A binder at this site on an AlpA family transcriptional regulator from Nitrosospira multiformis has to match a chemically mixed, mostly helical surface. Acidic and basic side chains sit next to each other, glycines leave the backbone exposed, and hydrophobic patches lie among polar groups that need partners once water is displaced.

Target sequence: MDRLVTSGRTTMTVKRKSVKRNLDRKPKVREAMGWGNSTLYDRIGNGLFVPPVKIGPRASAWPSDEIALLQEAYIAEKSQEEIRALVTQLVAARKEAL

Starting antibody Fv: VH: QVQLVQSGAEVKKPGSSVKVSCRASGGTFDNYILSWVRQAPGQGLEWMGGITPMYDFRHYAQKFQGRVTITADASTSTAYMELSSLRSEDTAVYYCARRRMYYAAGGSDPDPQVIYWGQGTLVTVSS VL: AIRMTQSPSSVSASVGDRVTITCRASQSVDNFLAWYQQKPGKAPKLLIYSASSLKSGVPSRFSGSGSGTDFTLTISSLQPEDFATYYCQQFFDSPLTFGPGTKVDIK

In silico complex, binder last:
């Protein structure tokens, strides 16, 4: 029902919420940011990128919407404080996402 | 407060290997960044490499690539540094140094940029 | 790798003197810089983190300033217990790197 609000019925799917959330593995994240392994983990360790979520005992991934937001922040040359604030917000939102 | 306790001093022959341990008390499990740093007699501090155990990520200084292996055992809160093919110039005090990752949960550390040091382990390489 | 330099390499000073040590990075490390004090036979002791934040329990005569590439550690009134070697370290980019150290001798 992806058109429930605007045209009551017909363009029906699972809502106007068309957000597809992928869980992206490290190679895709590194490509999106243009970073090597060490840079990725240096930024995570310093609060300048979000940590991965665990999807298995030896498997970690990043939500694709969070990657996109952080990429936009870096492209916009946001300050270190602004990027840390965004990281804080994104990590906090993970607990509220359902 | 985090405390880091390292294994005791060792005397080694050239060509052998040494494995130094660093046991942590305090802090949260697998949510830290740990580095190994050495200091030769009368010399400055030299970073050898580090580990982020939560993500099984390791990185080494180019000088030590191929000779150093850094590991961690979450069940014992212990990190290890193994240096192989020892030479006399590897005689040094070896330190572990640790800080919390910025968004590590449940830590008692007041600031993720504060760095804690072990007491050091003297490794002497002589023939 | 980000090269770190320090100046001076050594200094001799009297108790009560103001001592200034500079640290330069080959590229910006923002405020991801620490200052350490090391006495012979001891592990390095953290004095300053985040370029200017004084670690709890460190005397207020120690202060740090700067950001980017140029940093300063200042001891406002040198005390006999401040005889030591001082190191800066960047922790912005791996490989993490230290300055070569500045030895402070008390006259």
């Amino acid at each position: 029902m992806d058109r429930l609000v605007t045209s009551g019925r017909t363009t029906m799917t699972v809502k106007r919420k068309s957000v597809k959330r992928n869980l992206d593995r490290k190679p895709k994240v590194r490509e999106a940011m243009g970073w090597g392994n060490s840079t990725l983990y240096d930024r995570i360790g310093n609060g300048l990128f979000v940590p991965p979520v665990k999807i298995g005992p030896r498997a970690s991934a990043w939500p694709s919407d969070e990657i996109a937001l952080l990429q936009e922040a870096y492209i916009a040359e946001k300050s270190q404080e602004e990027i840390r604030a965004l990281v804080t917000q994104l990590v906090a939102a993970r607990k509220e996402a359902l | 407060q985090v405390q880091l306790v390292q294994s005791g001093a060792e005397v080694k022959k050239p060509g052998s290997s040494v494995k130094v341990s660093c046991r942590a008390s305090g802090g949260t499990f697998d949510n830290y960044i740990l580095s190994w740093v050495r200091q030769a007699p009368g010399q400055g501090l030299e970073w050898m490499g580090g580990i982020t155990p939560m993500y099984d990520f390791r990185h080494y200084a180019q000088k030590f690539q191929g000779r150093v292996t850094i590991t961690a055992d979450a069940s014992t809160s212990t990190a290890y540094m193994e240096l192989s093919s020892l030479r006399s110039e590897d005689t040094a005090v070896y330190y572990c140094a640790r800080r919390r990752m910025y968004y590590a949960a449940g830590g008692s550390d007041p600031d993720p940029q504060v760095i804690y040091w072990g007491q050091g382990t003297l490794v002497t390489v002589s023939s | 790798a980000i090269r770190m330099t320090q100046s001076p390499s050594s200094v001799s000073a009297s108790v009560g003197d103001r001592v200034t040590i500079t640290c330069r990075a080959s590229q910006s490390v923002d405020n991801f810089l620490a200052w350490y004090q090391q006495k012979p036979g001891k592990a390095p002791k953290l004095l300053i983190y985040s370029a200017s934040s004084l670690k709890s329990g460190v005397p207020s005569r120690f202060s740090g300033s700067g950001s980017g590439t140029d940093f300063t550690l200042t001891i406002s009134s040198l005390q006999p217990e401040d005889f030591a070697t001082y190191y800066c370290q960047q922790f912005f980019d791996s490989p993490l790197t230290f300055g070569p150290g500045t030895k402070v001798d008390i006259k």

All structures and binding effects described here come from computation, not from measurement. Numbering is sequential along each chain. Binder residues are marked heavy or light, and all other residues belong to the target. The baseline is the best design so far, initially the starting Fv.

## Candidate 1: light D93H

Light D93H lowers predicted affinity. In CDR-L3, the aspartate forms a salt bridge with target R43, although it also lies near the like-charged D42. Histidine only grazes T39, D42 and R43, which suggests that the salt bridge is worth more than relief from the repulsion.

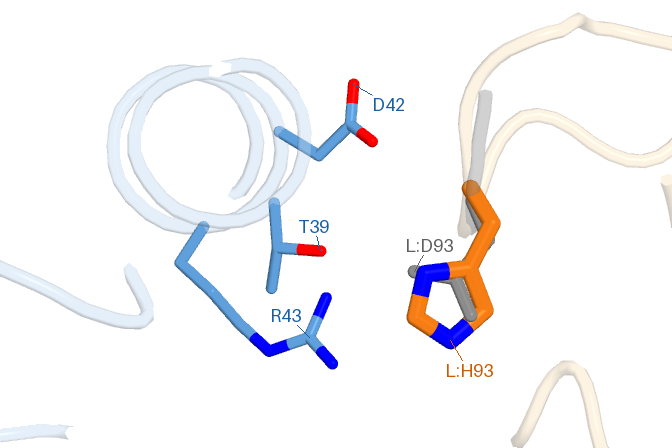
Light D93H with T39, D42 and R43, showing the old side chain in gray, the new in orange and target residues in blue. Here and below, any dashes link polar atoms that lie close in one sampled model; a bond that most other predictions lack is treated as absent in the text.

## Candidate 2: heavy Y55V/F57L

Heavy Y55V/F57L is a much poorer predicted binder. Both original CDR-H2 rings rest against Y41, with the tyrosine also reaching P52 and the phenylalanine N37 and S38. The variant cannot be placed reliably on the target. Smaller aliphatic side chains may cover this patch too thinly, but neither mutation is isolated.

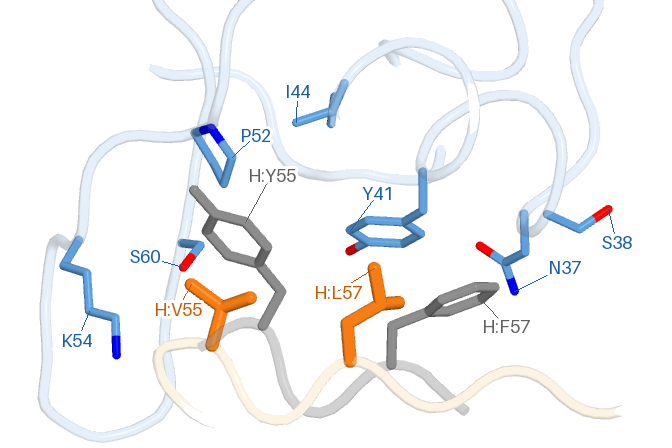
Heavy Y55V/F57L overlaid on the baseline pose, near target N37, S38, Y41 and P52.

## Candidate 3: heavy M101L

With heavy M101L, predicted affinity is far lower. This CDR-H3 methionine lies against I44, whereas the leucine variant has no dependable pose. Both residues are hydrophobic, so the fit probably relies on methionine's flexible, unbranched shape.

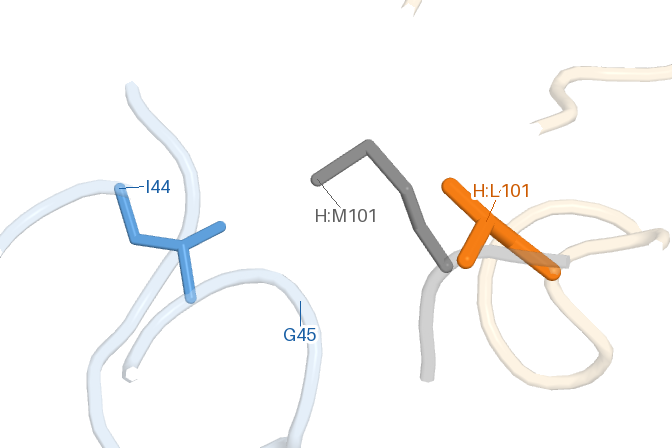
Heavy M101L overlaid on the baseline pose, beside target I44 and G45.

## Candidate 4: heavy Y102N/light D93W

Heavy Y102N/light D93W gives a far poorer predicted binder. The CDR-H3 tyrosine makes a backbone-to-backbone hydrogen bond with G45 and contacts N46, G47 and R84. The variant's placement is uncertain. It gives up both that ring and the charge that pairs with R43, and either loss could matter.

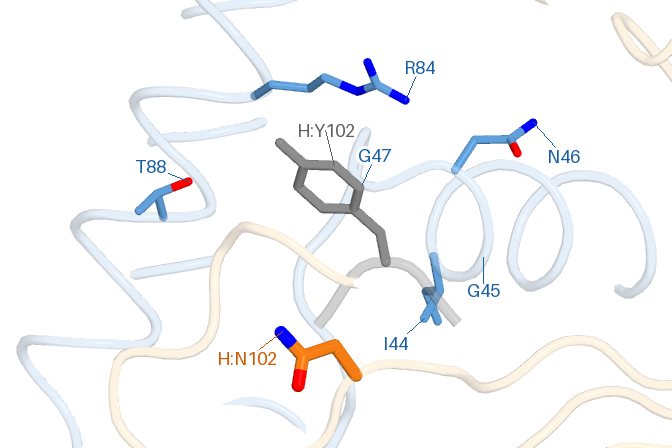
Heavy Y102N overlaid on the baseline pose, near target G45, N46, G47 and R84.

## Candidate 5: heavy Y102H/light N31Y

Predicted affinity is much lower for heavy Y102H/light N31Y. Light N31, in CDR-L1, only brushes Q80 in the baseline. Histidine may fill the tyrosine's place near R84 poorly, or the new light-chain ring may be hard to accommodate. Without a trustworthy pose, contacts cannot settle the question.

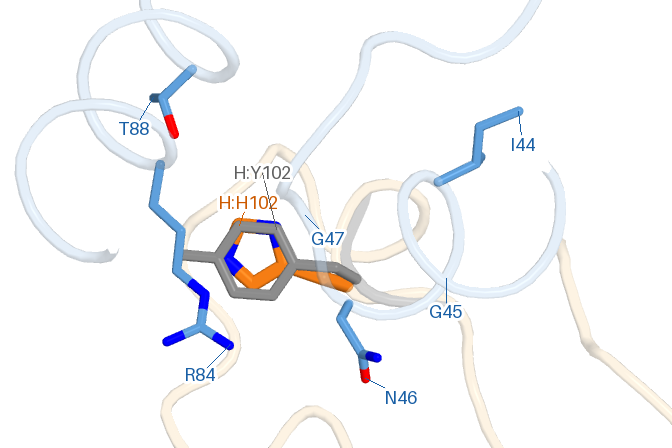
Heavy Y102H with target G45, N46, G47 and R84.

## Candidate 6: heavy F57I/Y103R

Heavy F57I/Y103R sharply lowers predicted affinity. Isoleucine retains the contact with Y41 but loses N37 and S38. At heavy 103 in CDR-H3, neither tyrosine nor arginine engages the target steadily. Reduced CDR-H2 coverage is a plausible cause, though the added charge may contribute.

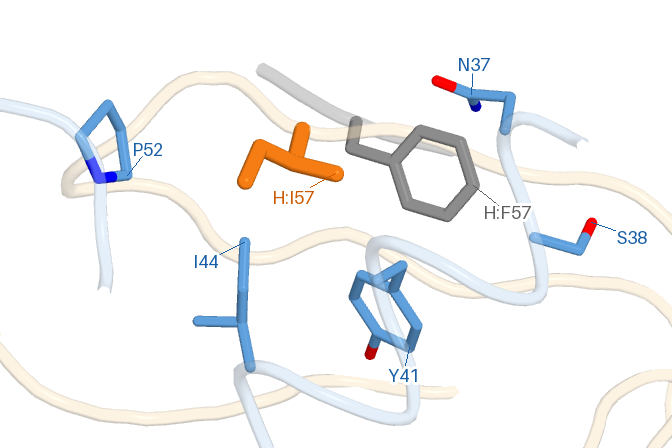
Heavy F57I with target N37, S38 and Y41.

## Candidate 7: heavy R99K

The single mutation heavy R99K makes a much poorer predicted binder. From CDR-H3, the arginine hydrogen-bonds to N46 and the backbone of G45, while the lysine variant cannot be positioned with confidence. Positive charge alone appears insufficient, perhaps because lysine lacks the reach and spread of donors that arginine offers.

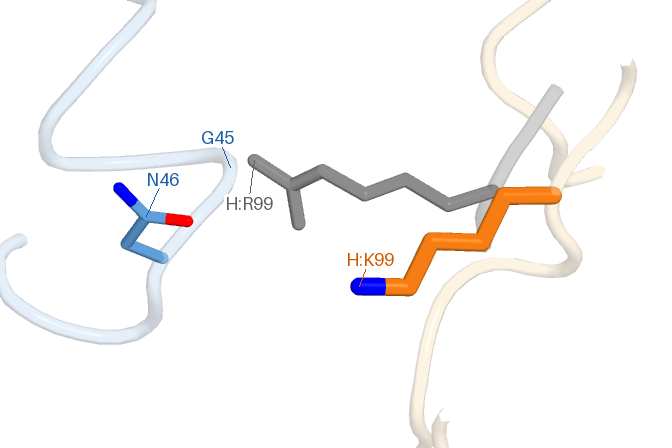
Heavy R99K overlaid on the baseline pose, beside target G45 and N46.

## Candidate 8: heavy Y102S/light F32Q

For heavy Y102S/light F32Q, predicted affinity is far lower. Light F32 in CDR-L1 touches N46, L48, Q80 and R84, sharing N46 and R84 with the heavy-chain tyrosine. Two smaller polar residues probably strip packing from this region, although no reliable pose is available to confirm it.

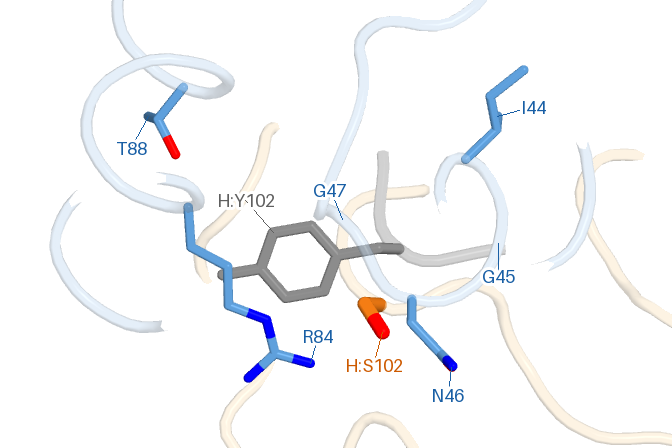
Heavy Y102S overlaid on the baseline pose, near target G45, N46, G47 and R84.

## Candidate 9: heavy Y103L/light F32I

Heavy Y103L/light F32I is a better predicted binder and becomes the baseline. Leucine settles against P51 and V87, where tyrosine had no lasting contact. Isoleucine keeps only N46 of the phenylalanine's partners. Hydrogen bonds also disappear between heavy R99 and the G45 backbone, and between light D30 and Q80. The new hydrophobic packing plausibly outweighs these losses, but the gain can be assigned only to the pair.

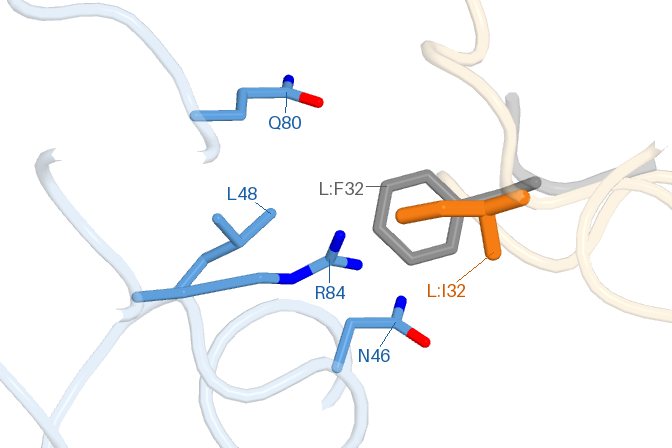
Light F32I with target N46, L48, Q80 and R84.

## Candidate 10: heavy F57V/Y102K

Heavy F57V/Y102K has lower predicted affinity than the new baseline. Valine reaches Y41 but not N37 or S38. Lysine preserves the backbone bond to G45 and the contact with N46, yet loses packing against G47 and R84 and brings a positive charge near that arginine. Both lost coverage and repulsion may count.

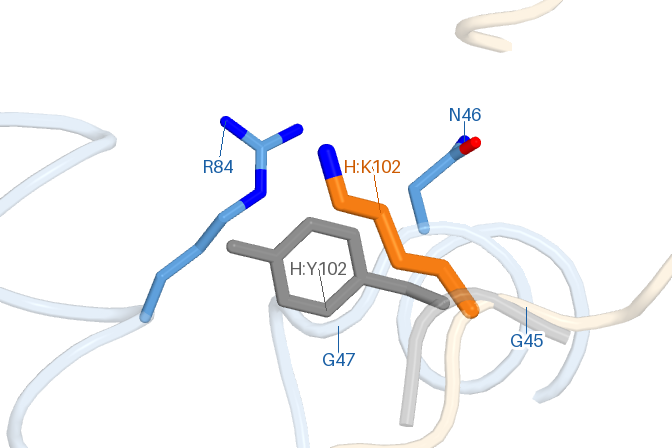
Heavy Y102K with target G45, N46, G47 and R84.

## Candidate 11: heavy F57Q/R99S

Combining heavy F57Q/R99S yields a far poorer predicted binder. The mutations remove the ring that covers N37, S38 and Y41 and the arginine that still bonds to N46. The resulting pose is unreliable, but the outcome agrees with earlier mutations at both positions.

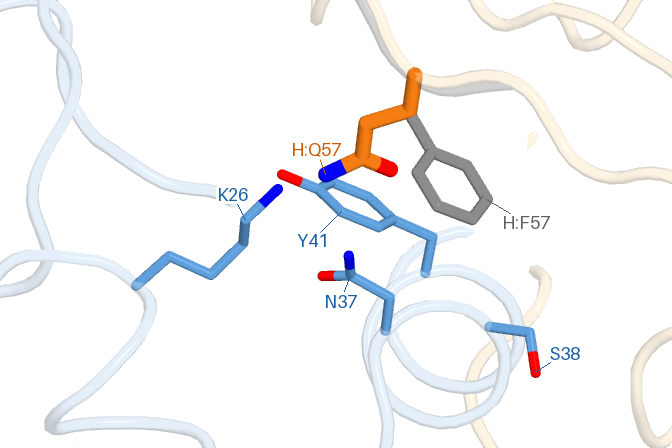
Heavy F57Q overlaid on the baseline pose, near target N37, S38 and Y41.

## Candidate 12: light D93Y

With light D93Y, predicted affinity is lower. Tyrosine makes only glancing contact with D42 and R43, and the salt bridge is gone. Neighboring light F92 also loses its backbone hydrogen bond and packing with R43, so the aspartate may help hold that arginine against the loop.

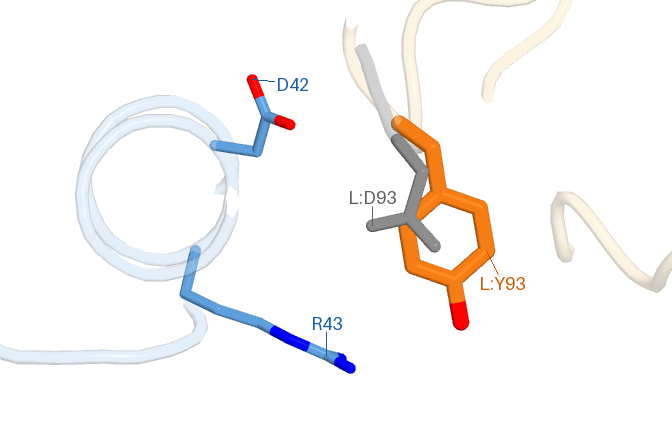
Light D93Y with target D42 and R43.

## Candidate 13: light D30L

Light D30L gives higher predicted affinity and joins heavy Y103L/light F32I in the baseline. Having lost its hydrogen bond in candidate 9, this CDR-L1 aspartate scarcely meets Q80, whereas leucine packs against it. The likely benefit is that a poorly partnered charge gives way to a nonpolar surface, which can lie along glutamine's methylene groups.

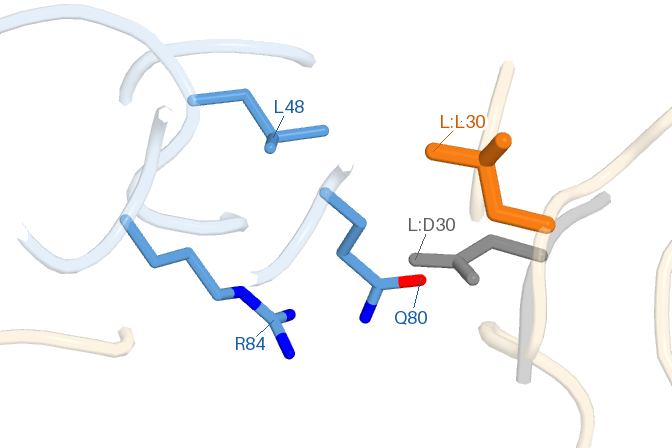
Light D30L with target L48, Q80 and R84.

## Candidate 14: heavy R99H/light S94H

Heavy R99H/light S94H is a much poorer predicted binder. In CDR-L3, histidine keeps both of serine's hydrogen bonds to D42 and adds packing there. The heavy-chain histidine, however, loses the bond to N46 and finds no stable partner. Contacts of heavy L103 with V91 and light F92 with L48 also lapse. Candidate 7 makes the loss of arginine the likelier cause, though it is not isolated here.

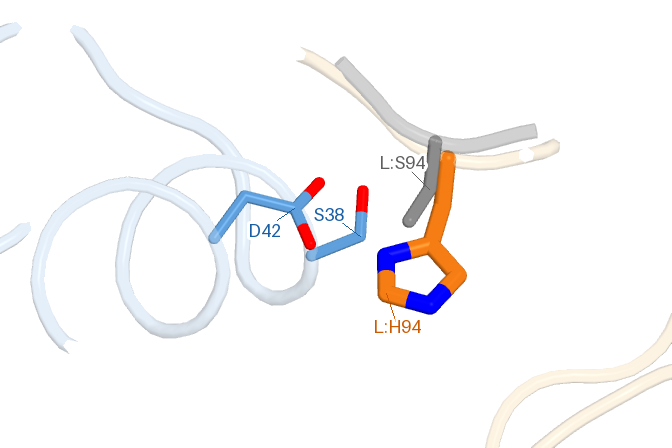
Light S94H with target S38 and D42.

## Candidate 15: heavy I33L/F57W

Heavy I33L/F57W leaves predicted affinity essentially unchanged, so the baseline stands. Tryptophan covers N37, S38 and Y41 as phenylalanine does, while leucine in CDR-H1 loses isoleucine's contact with G45. Heavy Y55 gains I44, and heavy L103 trades V91 for P51. These changes may be minor or may cancel.

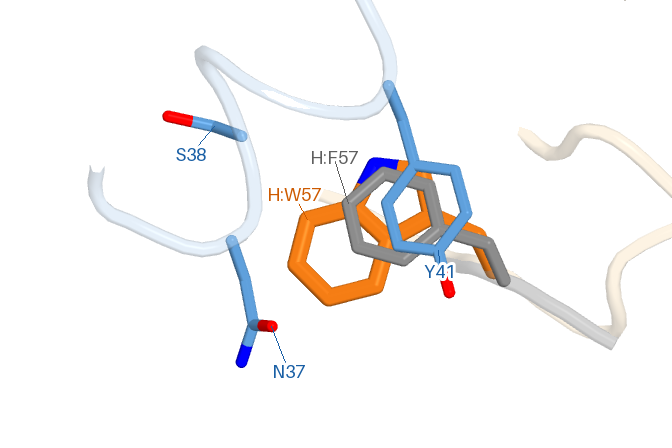
Heavy F57W with target N37, S38 and Y41.

## Candidate 16: heavy F57H

Heavy F57H is about as good a predicted binder as the baseline and is not carried forward. Histidine maintains packing with N37, S38 and Y41 and hydrogen-bonds to N37, while heavy H59 gains a bond to S38. A flat ring seems to be the main requirement, and the new bonds may merely repay the cost of displacing water.

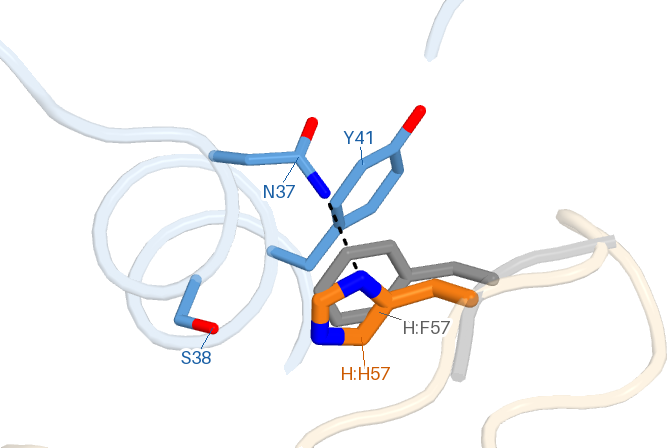
Heavy F57H with target N37, S38 and Y41.

## Candidate 17: heavy I33S/Y102L

Predicted affinity is lower with heavy I33S/Y102L. Leucine keeps the tyrosine's backbone bond and packing partners, but serine loses contact with G45. Heavy L103 shifts from V91 to P51, and light F92 leaves L48. Since candidate 15 also gives up the G45 contact at no net cost, that loss alone is an incomplete explanation.

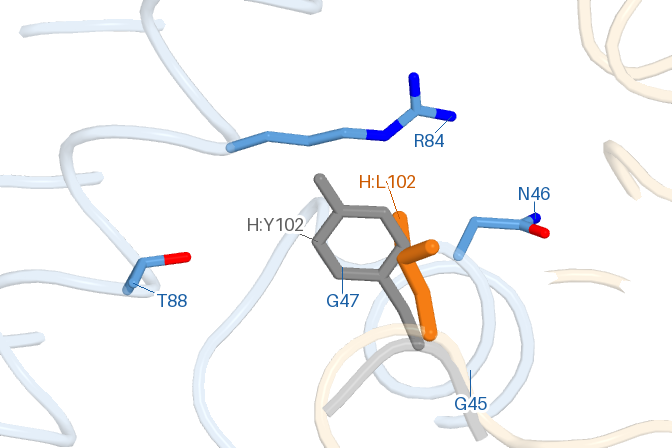
Heavy Y102L with target G45, N46, G47 and R84.

## Final design and target preferences

The best design is candidate 13, which carries heavy Y103L and light D30L/F32I. It is a far better predicted binder than the starting Fv, and its interface is modelled with confidence.

Final sequence: VH: QVQLVQSGAEVKKPGSSVKVSCRASGGTFDNYILSWVRQAPGQGLEWMGGITPMYDFRHYAQKFQGRVTITADASTSTAYMELSSLRSEDTAVYYCARRRMYLAAGGSDPDPQVIYWGQGTLVTVSS VL: AIRMTQSPSSVSASVGDRVTITCRASQSVLNILAWYQQKPGKAPKLLIYSASSLKSGVPSRFSGSGSGTDFTLTISSLQPEDFATYYCQQFFDSPLTFGPGTKVDIK

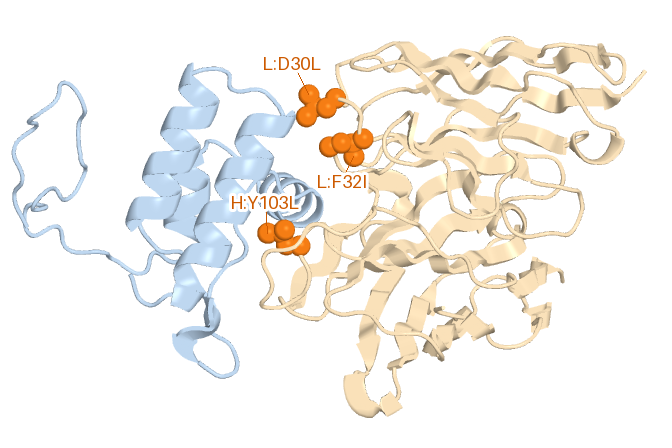
The final complex, with the target in pale blue, the binder in pale orange and side chains that differ from the start as orange spheres.

The predictions favor a polar center built around target D42, R43, G45 and N46. Single mutations support arginine at heavy 99 to bond with N46, aspartate at light 93 to pair with R43, and methionine at heavy 101 to fit against the adjacent I44. Backbone hydrogen bonds from heavy Y102 and light F91, F92 and S94 complete this center.

Around it, they favor an aromatic ring at heavy 57 to span N37, S38 and Y41, with phenylalanine, histidine and probably tryptophan all serving. Tyrosines at heavy 55 and 102 appear worth retaining, although that evidence comes only from paired mutations. Aliphatic side chains are preferred at light 30, where leucine meets Q80, and in the pairing of light I32 with heavy L103, which contacts V91 in the final model.

The predictions disfavor smaller, nonaromatic residues at heavy 57, loss of the R43 salt bridge and, more tentatively, positive charge beside R84. They also argue against assuming that a conservative swap is safe, since lysine at heavy 99 and leucine at heavy 101 each greatly lower predicted affinity.